# Side-chain requirements of a minibinder against ytfP

The target was ytfP, a gamma-glutamylcyclotransferase family protein from Rhodobacterales: MENDPFIGHRVFVYGTLRRGFVNNEATLAFRNGATFLSEGRVPGTMYSVGWYPALIEDGDGHVTGEVWEISEPGIMHLLDEYEGLFDEGPPEYQRAIRAVDTPTGPIDAWVYIYAHEVNPMHLIPTGNWADAFNDA

The starting design was an 87-residue minibinder: SISEEFVRYIREGNFEEAFNIIANLDEKSFEKLKEYLKSLKSEDVSLEEVNEFGYYFLENQKKIKSEFVKEVYGEIFYYLDKAARKR

Computed backbone of the complex, before any changes:
């Protein structure tokens, strides 16, 4: 059995990977290979960068998301690929451990932090990606 | 083909026509489009073009009435985005 050092690690997701959001090969694989632990939030500001969000660590706001625990081998690699860490040039996202505020207290988790510039006109003021879909 | 037109509309910035193609997909045309997008690379569509279409899509997503399309459009964006990043 291949040893995967990320099994049991936690990841905070705030966009397309969240429960009830879009289905594609990557999001379905993630949700089948990890276990939902809690809703949560981290300090930061959310922007749209197309049909997916970016977290910038600035401002006084919070970004809403979910904490998941990795239960299957290969899931962190899949996430790194999905978030563009293997793309040519400077990665679009970088991951780091952050304390996620949850109803039962802080939980340390990997967070993908946007590493490129954002357009201020695409601010999501609530910090919740669900609100990009609820403007109807 | 409809699949070729979709990508061409995105490259041309004709986002209304690209949106209309997505909004009117059925299961058969969706599978054809998905397979076409999986065959593309970054010389066929750029990440900037995909992201600009993404902004248009979000602003107009409430116009989508098809429950099928609501279920599958995430696959279209996934493969379109993946194509734009391939060399």
């Amino acid at each position: 059995m291949e040893n995967d050092p990320f099994i049991g690690h936690r990841v905070f997701v705030y966009g397309t990977l969240r429960r009830g959001f879009v289905n594609n090969e990557a999001t379905l694989a993630f949700r089948n290979g990890a276990t939902f632990l809690s809703e949560g939030r981290v300090p930061g500001t959310m922007y749209s960068v197309g049909w997916y969000p970016a977290l910038i660590e600035d401002g006084d706001g919070h970004v809403t998301g979910e904490v998941w625990e990795i239960s299957e081998p290969g899931i962190m690699h899949l996430l790194d690929e999905y978030e563009g860490l293997f793309d040519e040039g400077p990665p679009e996202y970088q991951r780091a451990i952050r304390a996620v505020d949850t109803p039962t207290g802080p939980i340390d988790a990997w967070v993908y932090i946007y590493a490129h510039e954002v357009n201020p006109m695409h601010l999501i003021p609530t910090g919740n990606w669900a609100d990009a879909f609820n403007d109807a | 083909s409809i699949s070729e037109e979709f990508v061409r509309y995105i490259r041309e910035g004709n986002f209304e026509e690209a949106f209309n193609i997505i909004a009117n997909l059925d299961e058969k045309s969706f599978e054809k489009l998905k397979e076409y997008l999986k065959s593309l690379k970054s010389e066929d569509v750029s990440l900037e073009e995909v992201n600009e279409f993404g902004y248009y899509f979000l602003e107009n997503q409430k116009k989508i009435k098809s429950e099928f399309v609501k279920e599958v459009y995430g696959e279209i964006f996934y493969y379109l985005d993946k194509a734009a990043r391939k060399r």

The binder met the target mainly through helices 4 and 5. Helix 4 lay along the target's Ser48–Gly50 stretch and reached Trp129 and Phe133. Helix 5 covered target residues Val22–Ala26, Trp51 and Tyr82, while the binder's tail approached an acidic patch around target Asp87 and Glu92.

All structures and binding effects were computed rather than measured, and may be mistaken. Each step applied swaps to the best binder so far, called the reference, which changed only where stated.

## 1. Tyr73Arg, Arg85Phe and Arg87Lys

As a variant of the reference, the design with Tyr73Arg, Arg85Phe and Arg87Lys was predicted to be a weaker binder. Arg85 had formed salt bridges with target Asp87 and Glu92 and a hydrogen bond with target Tyr52; uncharged phenylalanine merely grazed that patch. Arg73 still met target Phe133 but lost Val22, and Lys87 made no lasting contact. Lost charge pairing was a plausible cost.

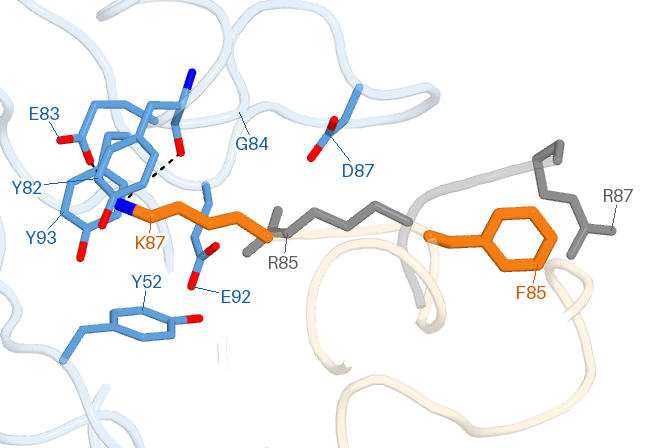
Arg85Phe and Arg87Lys near target Tyr52, Asp87 and Glu92, with old side chains gray, new ones orange and target residues blue. These views use one predicted model apiece and draw its polar contacts as dashes; the text goes by what most predictions agree on, which may be fewer bonds.

## 2. Tyr55Trp, Tyr79Ser and Arg85Ala

Carrying Tyr55Trp, Tyr79Ser and Arg85Ala, the binder fell far below the reference in predicted binding. Trp55 preserved tyrosine's packing against target Ser48–Gly50 and His122. However, Ser79 lost the hydrogen bond to target Glu25, and Ala85 gave up the salt bridges, so shortening these side chains may have contributed.

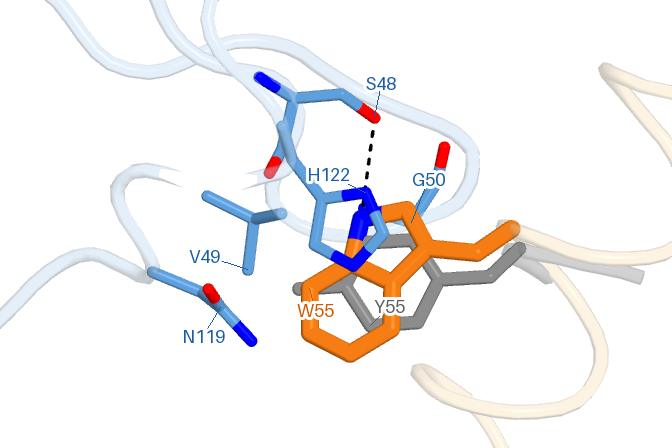
Tyr55Trp beside target Ser48, Val49, Gly50 and His122.

## 3. Gly54Gln, Leu58His and Glu75His

Gly54Gln, Leu58His and Glu75His sharply weakened predicted binding. No reliable bound arrangement emerged, leaving the new contacts unknown. Gly54 had sat close to target Gly50 and Trp51, where a side chain might not fit. Leu58's packing on target Trp129 and Phe133, and Glu75's on target Asn24, were also at stake.

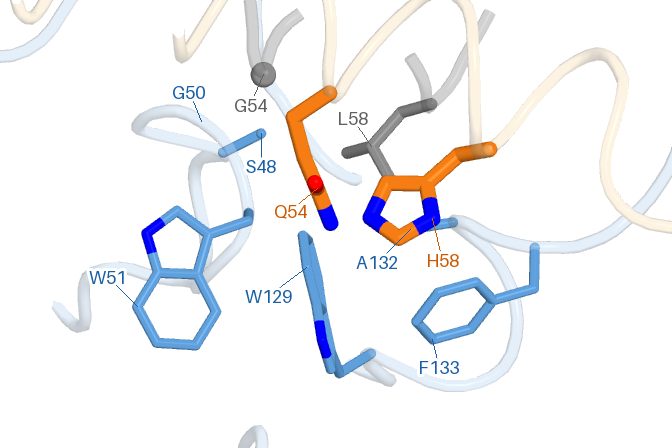
Leu58His and Gly54Gln near target Gly50, Trp51, Trp129 and Phe133.

## 4. Leu47Phe and Gln61Arg

Predicted affinity after Leu47Phe and Gln61Arg was reduced. Phe47 only brushed target Tyr52, where leucine had made no stable contact. Arg61 reproduced glutamine's packing and backbone hydrogen bond with target Phe133. These contacts did not explain the decline.

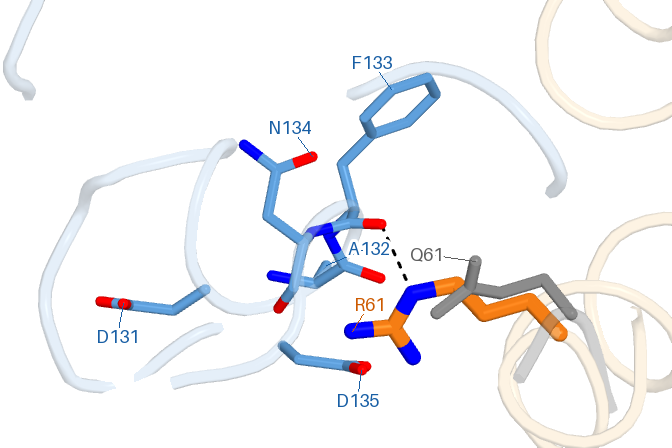
Gln61Arg beside target Phe133, Asn134 and Asp135.

## 5. Gly54Asn, Gln61Glu and Lys82Tyr

The variant with Gly54Asn, Gln61Glu and Lys82Tyr was predicted to be a much weaker binder. It could not be placed on the target with confidence. Position 54 had again gained a side chain, and glutamate lacked the amide donor that Gln61 could offer the backbone of target Phe133. Lys82 had held no lasting contact.

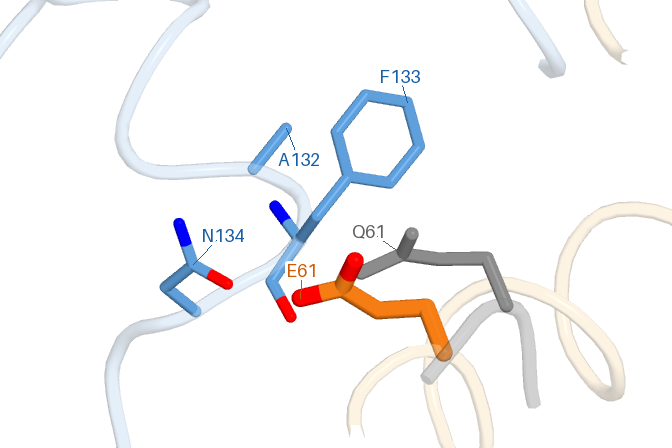
Gln61Glu near target Ala132, Phe133 and Asn134.

## 6. Phe57Tyr and Gln61His

With Phe57Tyr and Gln61His, the binder was predicted to outperform the reference. His61 retained both interactions with target Phe133 and added a hydrogen bond to target Asp135, while binder Asp81 gained one to target Trp51. Neither residue at position 57 engaged the target steadily, making histidine's compact, polar ring the likelier contributor. Both swaps entered the reference.

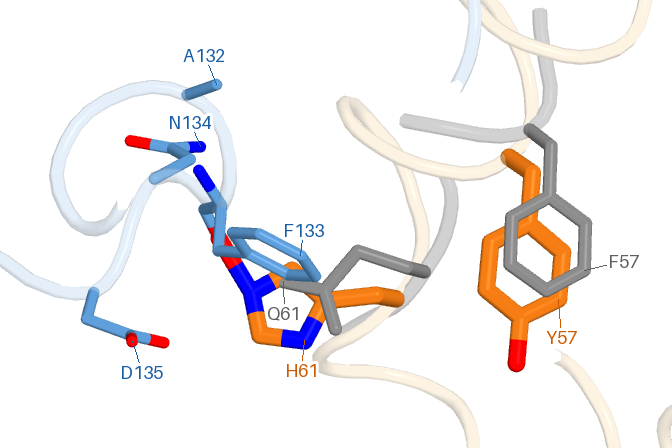
Gln61His and Phe57Tyr near target Phe133 and Asp135.

## 7. Gly54Ala, Phe77Leu and Tyr78Glu

Gly54Ala, Phe77Leu and Tyr78Glu greatly weakened modelled binding. No dependable complex was obtained. Phe77 had rested on target Trp51, and Tyr78 on target Asn24–Ala26 and Tyr82; both rings were removed, and an acid was introduced near target Glu25. Every replacement of Gly54 had now coincided with an uncertain complex, suggesting a tight space, although none was tested alone.

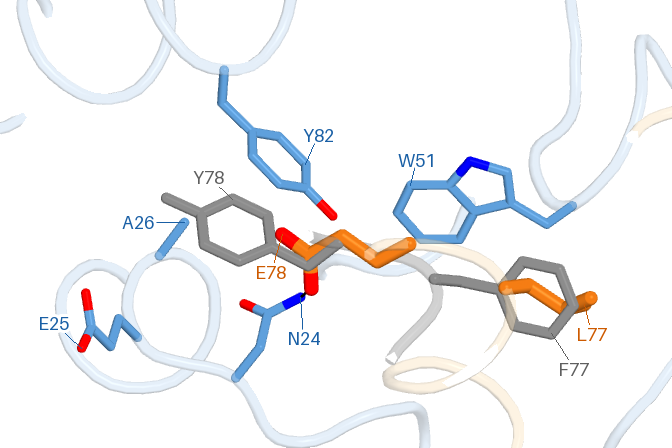
Tyr78Glu and Phe77Leu near target Glu25, Trp51 and Tyr82.

## 8. Leu47Lys and Lys62His

After Leu47Lys and Lys62His, predicted affinity improved. Unlike leucine, Lys47 reached the acidic patch, pairing with target Glu92 and hydrogen-bonding to target Tyr52, partners that binder Arg85 relinquished. His62 replaced a glancing contact with packing on target Asn134 and Asp135 and a hydrogen bond to the former's backbone. Binder Leu58 and Glu59 also bonded to that asparagine. Either end of helix 4 could have supplied the gain, and both swaps joined the reference.

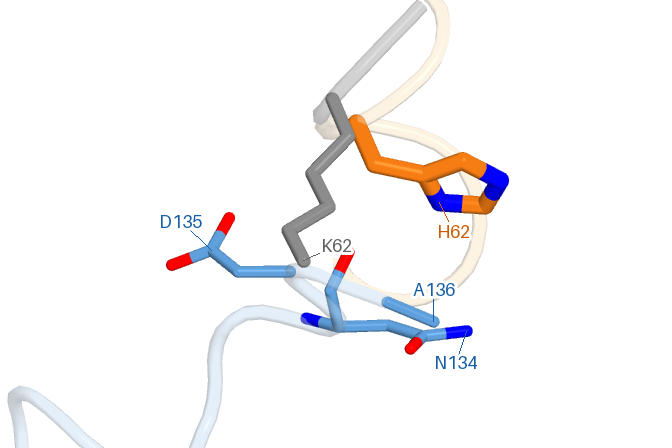
Lys62His beside target Asn134, Asp135 and Ala136.

## 9. Tyr55Trp and Asp81Phe

Relative to the reference, the Tyr55Trp and Asp81Phe variant was a far weaker binder in the prediction. Trp55 kept its packing but bonded to the side chain of target Ser48 instead of its backbone. Phe81 extended aspartate's packing on target Trp51 to Tyr52, while binder Lys47 left target Tyr52 and Glu92 for Asp87. The bulkier rings may have displaced a favorable arrangement.

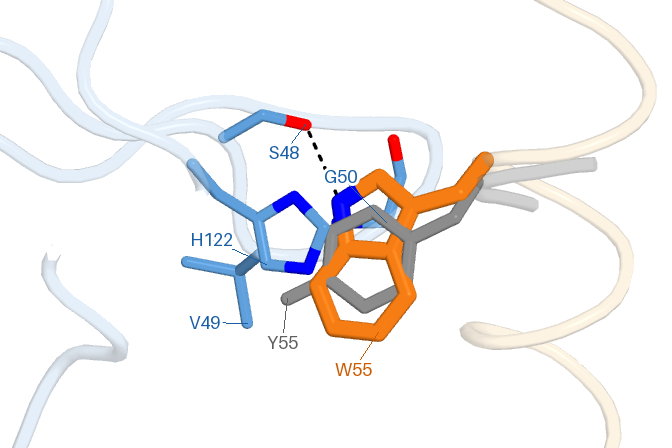
Tyr55Trp against target Ser48, Val49, Gly50 and His122.

## 10. Lys47Tyr and Arg87Lys

Bearing Lys47Tyr and Arg87Lys, the binder was expected to underperform the reference. Tyr47 hydrogen-bonded to target Tyr52 and Glu92 but could not form lysine's salt bridge, suggesting that charge mattered here. Position 87 exchanged its salt bridge with target Glu81 for one with Glu88, and binder Arg85 lost its backbone hydrogen bonds to the target while regaining target Glu92.

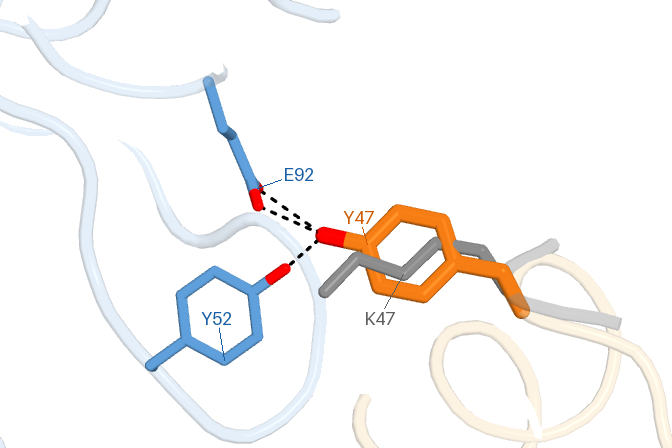
Lys47Tyr beside target Tyr52 and Glu92.

## 11. Val50Thr and Lys82Asn

Val50Thr and Lys82Asn had essentially no effect on predicted binding. Val50 had only skimmed target Trp51, Lys82 had lacked a stable partner, and neither replacement found one. Both positions appeared peripheral, and the swaps were not retained.

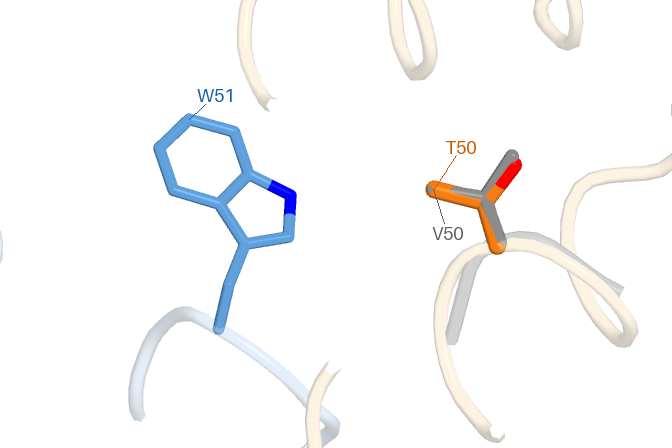
Val50Thr near target Trp51.

## 12. Leu58Gln, His62Tyr and Arg87Tyr

Computed affinity after Leu58Gln, His62Tyr and Arg87Tyr was about unchanged. Gln58 lost target Trp129 but kept Phe133 and gained hydrogen bonds to target Ser48 and Gly50. Tyr62 packed along target Asn134–Ala136, much as histidine had, while Tyr87 lost the salt bridge to target Glu81. Gains and losses may have cancelled, and the reference stood.

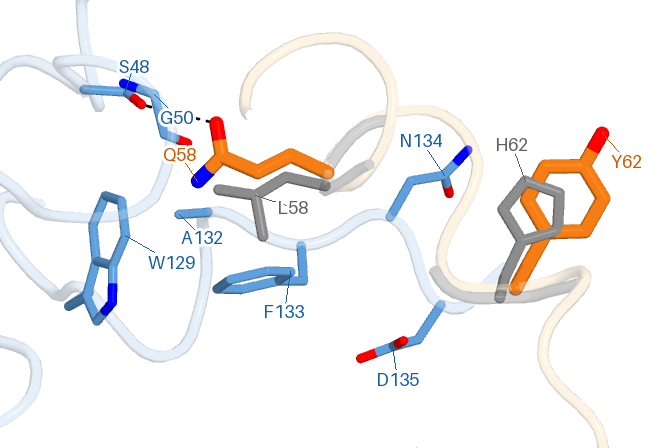
Leu58Gln and His62Tyr near target Ser48, Gly50, Phe133 and Asn134.

## 13. Tyr55Ile, Leu58Asp and Glu59Asp

The design with Tyr55Ile, Leu58Asp and Glu59Asp was modelled as a weaker binder than the reference. Lacking a hydroxyl, Ile55 lost the hydrogen bond to target Ser48, along with packing on target Val49. Asp58 left target Trp129 and put a charge against target Phe133. Positions 58, 59 and 62 all lost their bonds to target Asn134, which probably loosened this end of the helix.

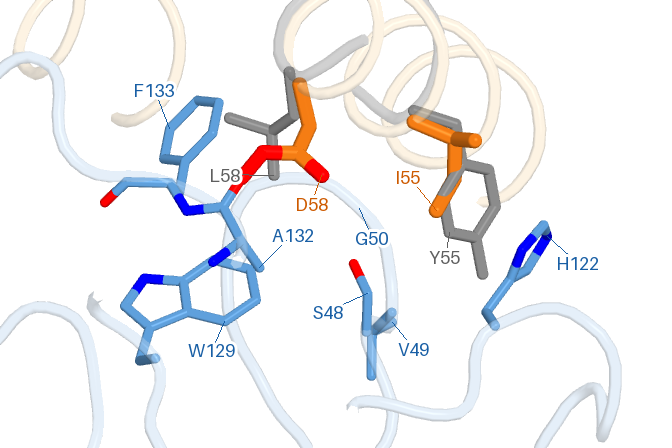
Tyr55Ile and Leu58Asp near target Ser48, Val49, Trp129 and Phe133.

## 14. Asn51His and Tyr73Arg

With Asn51His and Tyr73Arg, the binder trailed the reference in predicted binding. His51 traded asparagine's hydrogen bond to the target Val49 backbone for one to target Tyr52, which binder Lys47 ceased to bond. Arg73 gained a salt bridge with target Asp135 but again lost target Val22. The new interactions apparently did not compensate for those displaced.

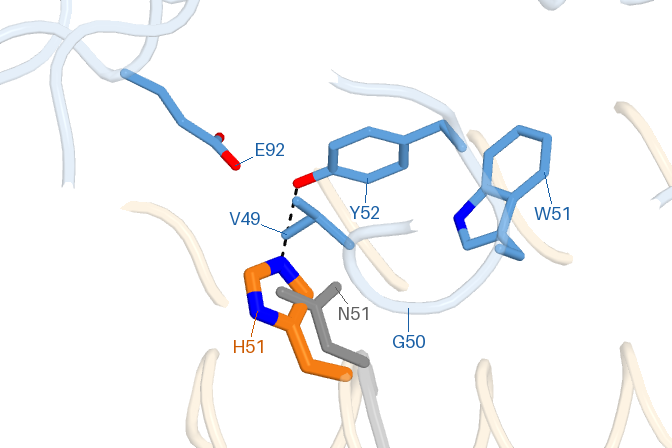
Asn51His beside target Val49, Gly50 and Tyr52.

## 15. Val45Ile, Glu71Asp and Tyr79Arg

Val45Ile, Glu71Asp and Tyr79Arg improved predicted binding. Arg79 replaced tyrosine's hydrogen bond to target Glu25 with a salt bridge. Binder Glu75 gained a bond to that residue's backbone despite their like charges, which the arginine may have offset, and binder Leu58 picked up target Trp51. Ile45 made no lasting contact and Asp71 only grazed target Asn23, pointing to Arg79 as the likeliest contributor. All three swaps passed into the reference.

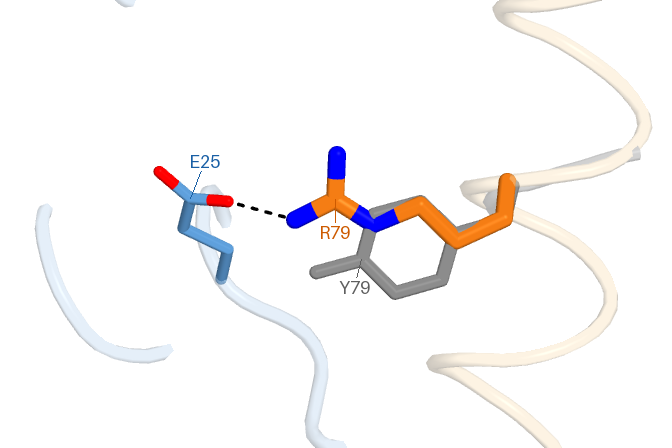
Tyr79Arg beside target Glu25.

## 16. Asp71Asn, Glu75Leu and Tyr78Phe

Following Asp71Asn, Glu75Leu and Tyr78Phe, predicted affinity was greatly reduced. Leu75 removed the like-charge contact and still packed on target Asn24, but lost hydrogen bonds to the backbones of target Asn23 and Glu25. Phe78 lost target Ala26, and Asn71 no longer touched the target. This loop seemed to need polar partners as well as packing.

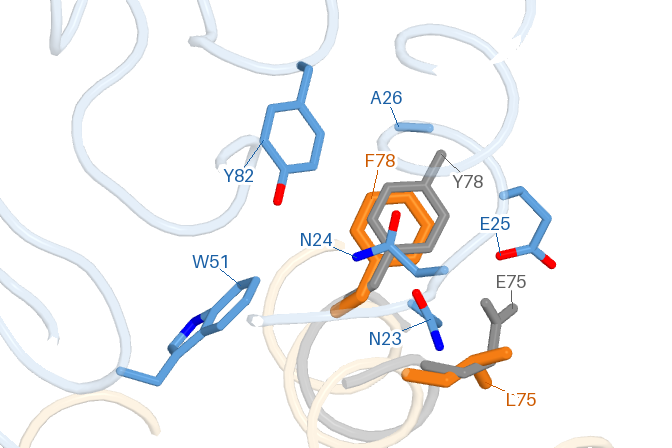
Tyr78Phe and Glu75Leu near target Asn23, Asn24, Glu25 and Ala26.

## The final design and the target's preferences

The best design came from step 15 and had this sequence: SISEEFVRYIREGNFEEAFNIIANLDEKSFEKLKEYLKSLKSEDISKEEVNEFGYYYLENHHKIKSEFVKDVYGEIFYRLDKAARKR

It carried Val45Ile, Leu47Lys, Phe57Tyr, Gln61His, Lys62His, Glu71Asp and Tyr79Arg. Its interface was modelled confidently, and its predicted binding far exceeded that of the starting design.

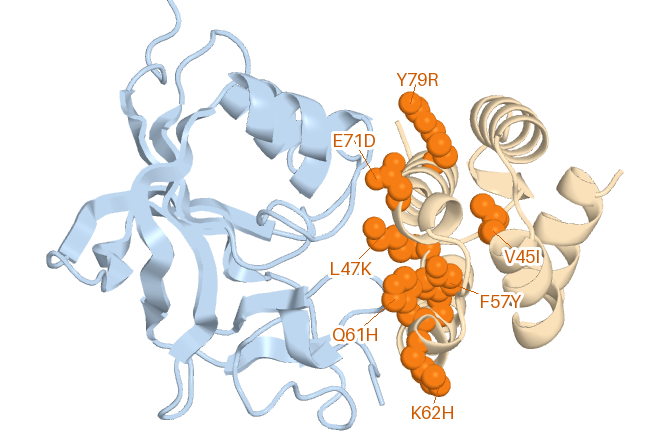
The final complex, with the target pale blue, the binder pale orange and side chains differing from the start as orange spheres.

Because swaps came in groups, preferences at single positions remained inferences. At the center, the predictions favored glycine at binder position 54, with Asn51 and Tyr55 bonding to the backbone of target Val49 and Ser48. They favored Phe77 on target Trp51, Tyr73 on target Val22, and Glu75 and Tyr78 along target Asn23–Ala26. Near target Phe133 and Asn134, they favored leucine at binder position 58 and histidines at 61 and 62, with Gln58 and Tyr62 tolerated together. Around the edge, they favored positive charges: Lys47 for target Glu92, Arg79 for target Glu25 and Arg85 for target Asp87.

The predictions argued against any side chain at binder position 54, tryptophan or isoleucine at 55, arginine at 73, acids at 58, 61 or 78, and hydrophobic replacements at 75 or 85. Added contacts generally did not pay when established backbone hydrogen bonds or salt bridges were lost.